Engineer: The starting design is a 66-residue minibinder against an mRNA interferase from Bacteroidota.

The target sequence: MVNKIRQYDIYWISLDPIIGSEMAKIRPCVVVSPNEMNQFLRTVVIIPITSTLKDYPWRINCTISGRNGSVATDQIKAIDTSRIGKKVGMLLTKEIELLKEVIQKMLID

The starting binder: EIDFDDDDDDDDEEAINNIREIIRILRRALKKMKSNGASPSSIRTVIKMIRFLEKMLRFYERRRRQ

This is the structural model for those sequences.
């Protein structure tokens, strides 16, 4: 089975400080790396979703299982696919467009 | 299911360090993608991600100097 991890899907992902801690920190995270990166590498790029709403220009609001969240682009991470757990859902089309718009505006300005 | 935690990351130094690390990782990933024959579109996407992160890094570095 090839290409299980898809761009813009949301997964529970283990994000823990490795040193001295055995407690897993599991957060919902959206995969933002392109599918060909996900296919060729065991590394994916993800952005955690936080319940804290801040007015950063690169954060966008989203809904996860009926709950409000924020795509915290400043907390972007590259992780090994072994850390990826259960799929939560996927970003809505409007949320994907907002994320792309934010990235594009920053690149132009 | 487990309530995801409320990890409010207000530490600009942590954000700066994370962004620098991701840029480094993405540059390495870019080399591997090129050697594996990844499409130009996918390569361009990773390059755009690096550029976006560089701009975000600049924002945090300006804030730190205040």
């Amino acid at each position: 089975m090839v290409n299980k991890i898809r761009q813009y899907d949301i997964y529970w992902i283990s994000l823990d400080p490795i040193i001295g801690s055995e407690m897993a920190k599991i957060r919902p995270c959206v995969v933002v790396s392109p599918n060909e990166m996900n296919q060729f590498l065991r590394t994916v790029v993800i952005i955690p979703i936080t319940s804290t709403l801040k007015d950063y220009p690169w954060r966008i609001n989203c809904t996860i299982s009926g709950r409000n969240g924020s795509v915290a682009t400043d907390q972007i991470k590259a992780i090994d696919t072994s850390r990826i757990g259960k799929k939560v859902g996927m970003l809505l089309t409007k949320e994907i467009e907002l994320l792309k718009e934010v990235i594009q505006k920053m690149l132009i300005d | 299911e487990i309530d995801f935690d409320d990890d409010d990351d207000d530490d600009d130094e942590e954000a700066i360090n994370n962004i620098r690390e991701i840029i480094r990782i993405l540059r390495r990933a870019l080399k591997k993608m090129k050697s594996n024959g990844a499409s130009p579109s996918s390569i361009r996407t990773v390059i755009k991600m690096i550029r976006f992160l560089e701009k975000m890094l600049r924002f945090y570095e300006r804030r730190r100097r205040q």

How does it sit?

Analyst: An acidic loop leads into two helices. The loop rests F4 on target P28, T50 and S51, while D5 and D7 form salt bridges with target K25. Helix 1 covers target M37, V45 and I76, and helix 2 runs from target P34 to W58 and M106. All structures here are models, and the binding effects estimated from them have not been tested experimentally.

Engineer: What does D10F+F52D do?

Analyst: The predicted effect is positive, and this becomes the working design. Loop residue D10 only grazes target K54 and Y56, whereas F10 lies against Y56, W58 and D74. In helix 2, D52 keeps target I103 but gives up W58, T73 and M106. The pose shifts, bringing helix 1 onto target D74. The new ring may compensate for the lost one, but neither substitution is isolated.

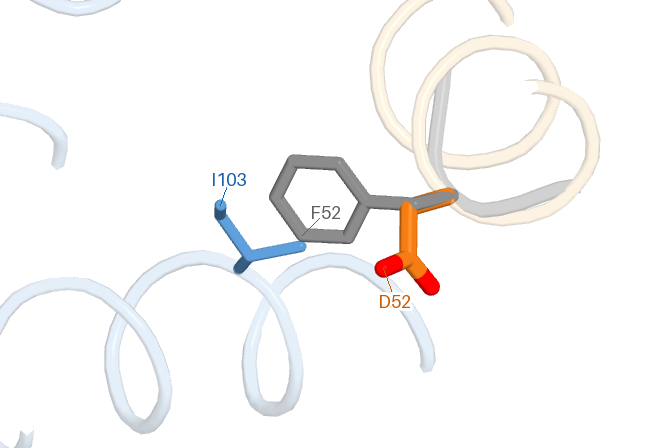
F52D beside target I103, with the old binder laid onto the new pose, the old side chain gray, the new one orange and target residues blue. The close-ups each come from a single predicted structure, whose polar contacts are dashed; only those that persist from model to model count as bonds in the text.

Engineer: And D7L+F10L in the loop?

Analyst: That variant is predicted to bind more weakly, so it is dropped. L7 adds packing on target R27, P48 and T50, but L10 trades target Y56, W58 and D74 for Q75, and binder Y60 also leaves W58. Losing that aromatic cluster plausibly outweighs the gains.

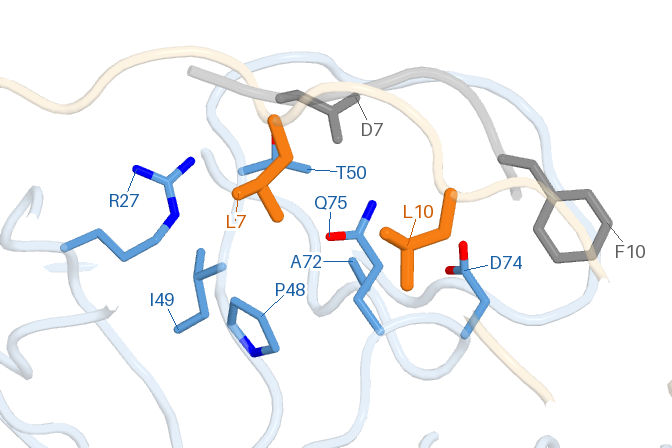
D7L+F10L with target residues including R27, T50, D74 and Q75.

Engineer: What about F4W+F59E?

Analyst: It is predicted to diminish binding sharply, and no reliable pose emerges. In the working design, F4 nestles against target P28, I49 and I64, and F59 in helix 2 covers target W58 and M106. Tryptophan may be too bulky, or glutamate too polar.

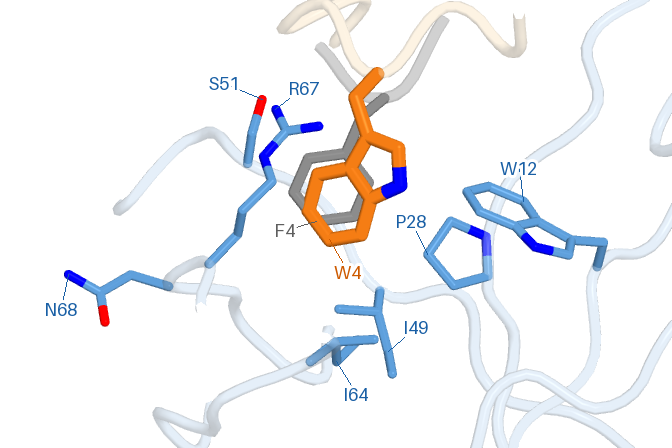
F4W with target residues including P28, I49 and I64.

Engineer: How does M49E fare?

Analyst: The predicted effect is strongly negative, with the binder's placement uncertain. M49 extends from helix 2 onto target V32, S33, P34 and V45. That largely nonpolar patch probably cannot compensate for burying a charge.

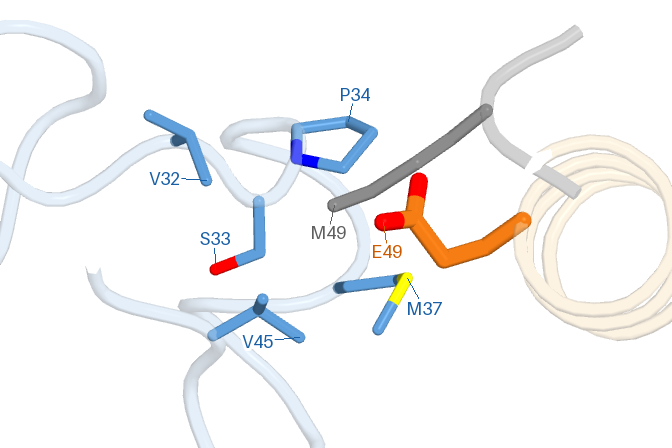
M49E with target V32, S33, P34, M37 and V45.

Engineer: And D5M+M56L+F59H?

Analyst: This is predicted to bind far more weakly, without a trustworthy pose. D5 has no stable contact to lose, but M56 lies on target I103 and M106, which F59 also touches. A branched leucine or a polar histidine could disturb that packing, though the cause stays unresolved.

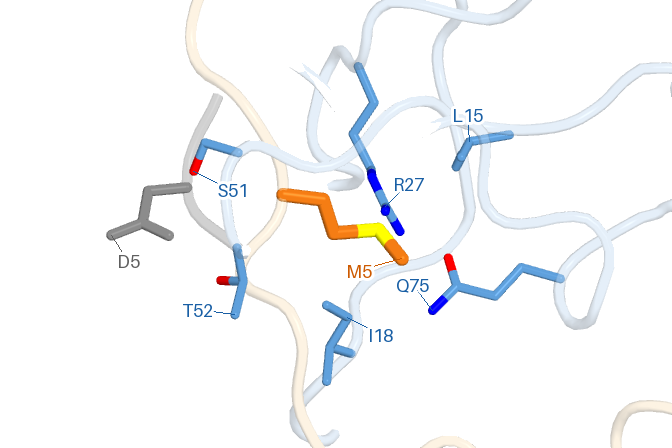
D5M, with the variant laid onto the earlier design's pose, near target R27, S51, T52 and Q75.

Engineer: What happens with F10H+F59S?

Analyst: Binding is predicted to diminish, so the working design stands. H10 leaves target Y56 and W58 and only brushes D74. S59 swaps packing on target W58 and M106 for a hydrogen bond to the M106 backbone, apparently a poor return for the lost nonpolar surface.

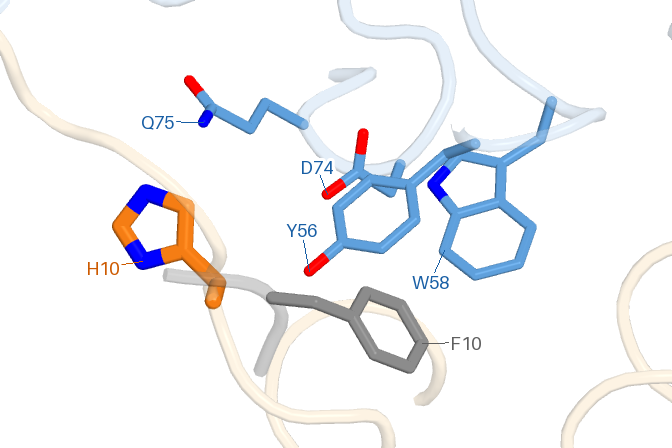
F10H with target Y56, W58, D74 and Q75.

Engineer: And F59L by itself?

Analyst: The predicted effect is strongly negative, and the model cannot place the binder confidently. Leucine is still hydrophobic, so target W58 and M106 seem to favor the broad, flat phenyl ring specifically. The contacts do not explain why the serine-containing variant suffers less.

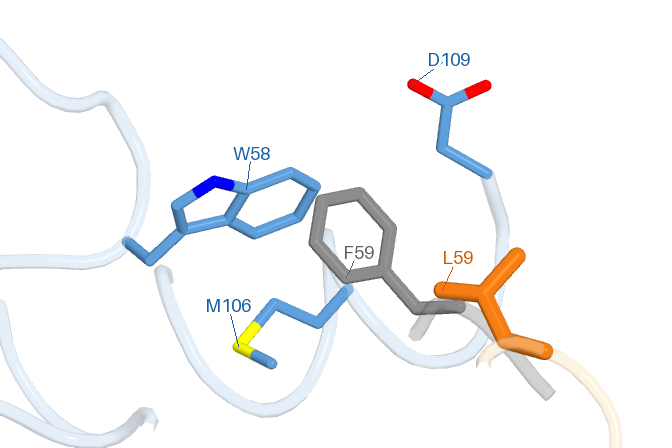
F59L with target W58, M106 and D109.

Engineer: What about the neighboring Y60F?

Analyst: It is predicted to boost binding and joins the working design. Y60 hydrogen-bonds to target T73 and the D74 backbone. F60 forfeits those bonds, stays on target W58 and D74, and adds M106, while binder M49 gains target M37. Without its hydroxyl, the ring may settle better into the nonpolar patch.

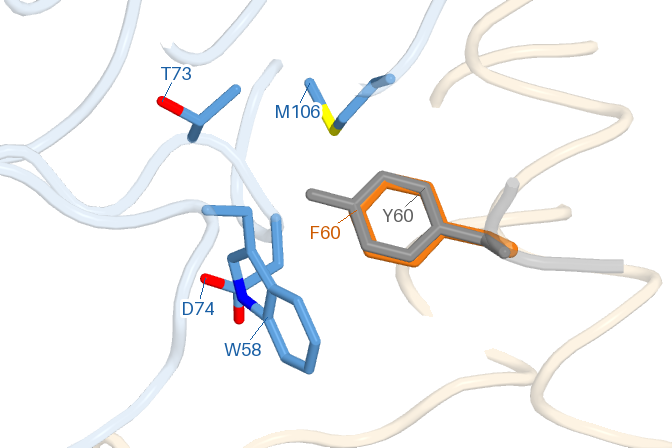
Y60F with target W58, T73, D74 and M106.

Engineer: The next step is T45S, in helix 2.

Analyst: Predicted binding is essentially unchanged, and T45 stays. Either side chain touches target P34, so the methyl group appears dispensable, even though binder M49 slips off target M37.

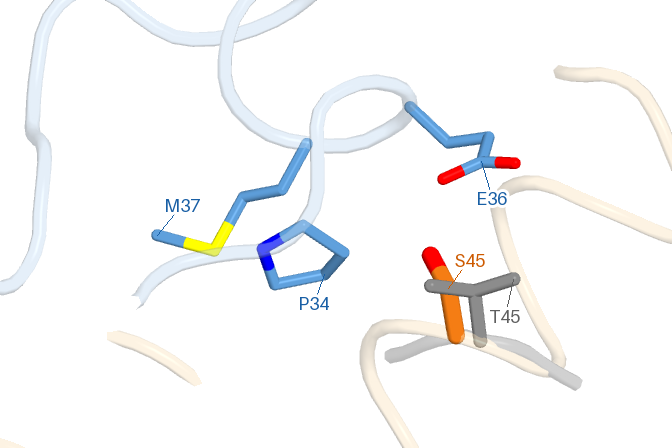
T45S with target P34, E36 and M37.

Engineer: How about I2M+D8Q+F59A?

Analyst: The variant is predicted to bind much more weakly and is discarded. M2 extends beyond target W12 to I64, S65 and V88. However, Q8 loses the aspartate's salt bridge with target R27 and hydrogen bonds to T50 and Q75, and A59 keeps target M106 but not W58. Either loss could be responsible.

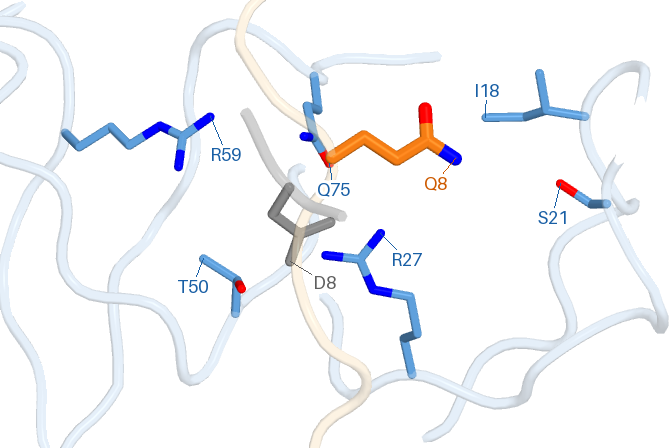
D8Q with target residues including R27, T50, R59 and Q75.

Engineer: And I25V+S41Q+R62E?

Analyst: The predicted effect is neutral, so none is kept. In helix 1, V25 touches target T43 just as isoleucine does. Q41 merely skims target E36, and E62 loses the arginine's marginal contact with target D109. Little changes at the interface, which fits the result.

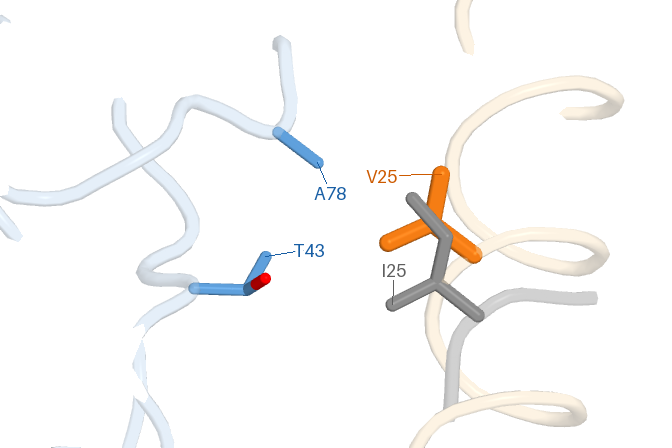
I25V with target T43 and A78.

Engineer: What does A38K do, between the helices?

Analyst: It is predicted to bind about as tightly, and is set aside. Alanine has no lasting contact, and lysine only grazes target F40. Binder D8 also loses its salt bridge with target R27, suggesting that bridge is not essential.

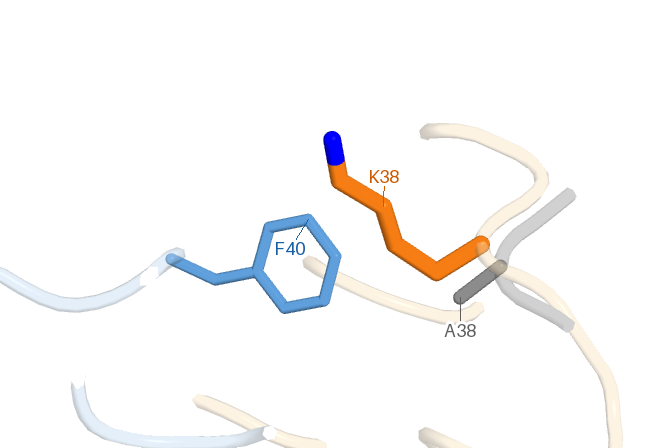
A38K beside target F40.

Engineer: And L53R, in helix 2?

Analyst: It is predicted to diminish binding greatly, leaving no dependable pose. L53 makes only light contact with target I76, but those nonpolar surroundings probably accommodate a long, charged side chain poorly.

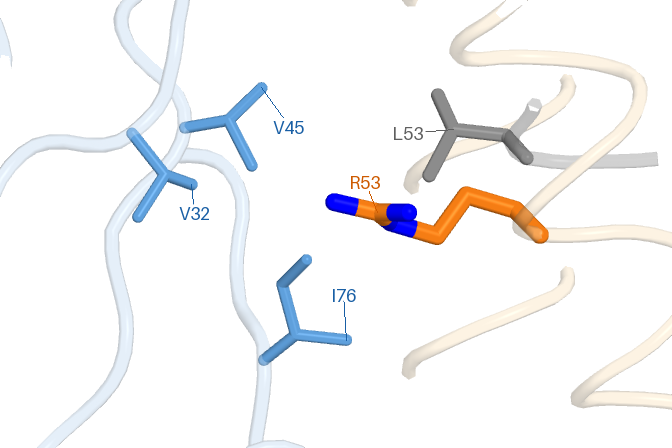
L53R with target V32, V45 and I76.

Engineer: What about I25F+A38K+L53M?

Analyst: This is predicted to bind more tightly, and all three enter the working design. Where I25 reaches just target T43, F25 also spans M37, L41, V45 and A78. M53 sits more fully on target I76, and K38 now rests on target F40, though binder M49 leaves target P34 and M37. Since A38K alone is neutral, fuller hydrophobic packing at 25 or 53 is the likelier explanation, but their shares are unknown.

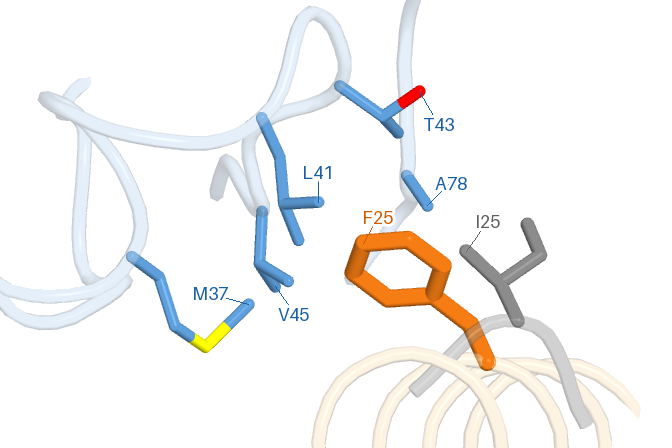
I25F with target M37, L41, T43, V45 and A78.

Engineer: How does M33I fare, in helix 1?

Analyst: The predicted effect is negative, so M33 remains. Methionine reaches target F40, while the shorter, branched isoleucine finds no steady partner. Binder K32 also leaves F40, and F25 loses target M37 and V45. New hydrogen bonds from binder S41 and T45 to target E36 apparently do not make up for this.

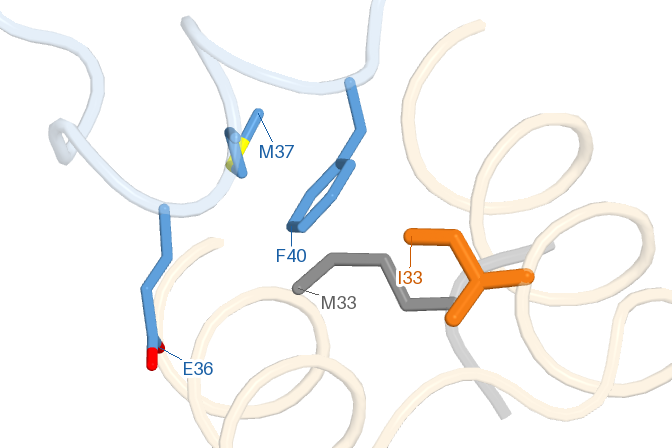
M33I with target E36, M37 and F40.

Engineer: And R63L, near the end of helix 2?

Analyst: Predicted binding holds about level, and R63 is retained. Both side chains lean on target W58, suggesting that this contact relies on the carbon chain more than the charge.

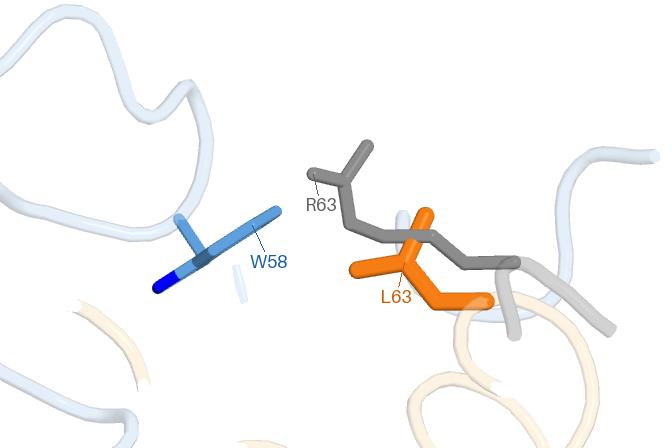
R63L beside target W58.

Engineer: Which design comes out best overall?

Analyst: The one carrying D10F+I25F+A38K+F52D+L53M+Y60F. It has a confidently modeled interface and is predicted to bind far more tightly than the start.

Its sequence: EIDFDDDDDFDDEEAINNIREIIRFLRRALKKMKSNGKSPSSIRTVIKMIRDMEKMLRFFERRRRQ

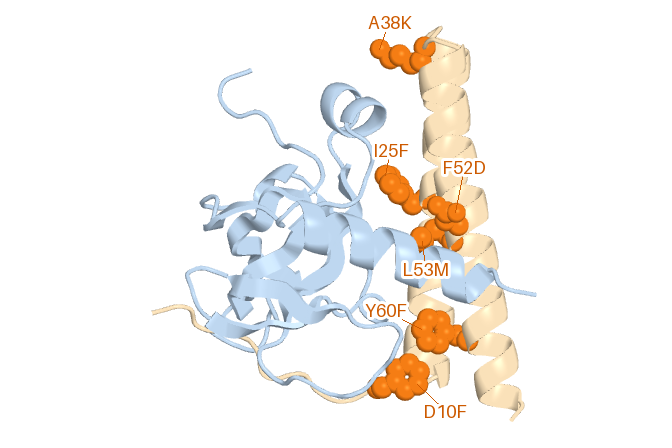
The whole final complex, with the target pale blue, the binder pale orange and side chains that differ from the start as orange spheres.

Engineer: So what does this target want from a binder?

Analyst: The predictions favor broad nonpolar packing in two regions. Around target Y56, W58 and M106, they favor phenylalanine at binder positions 10, 59 and 60, with the single-substitution evidence at 59 and 60. Across target V32, M37, V45 and I76, they favor hydrophobic residues at binder 49 and 53 and, as part of a combined change, a ring at 25. Binder M33 supplies the reach to target F40, and F4, I22 and M56 add packing, though their individual importance is unresolved. Binder positions 38, 45 and 63 tolerate the alternatives tried. The predictions argue against charge at 49 or 53, replacing the ring at 59, isoleucine at 33, and giving up packing for extra hydrogen bonds.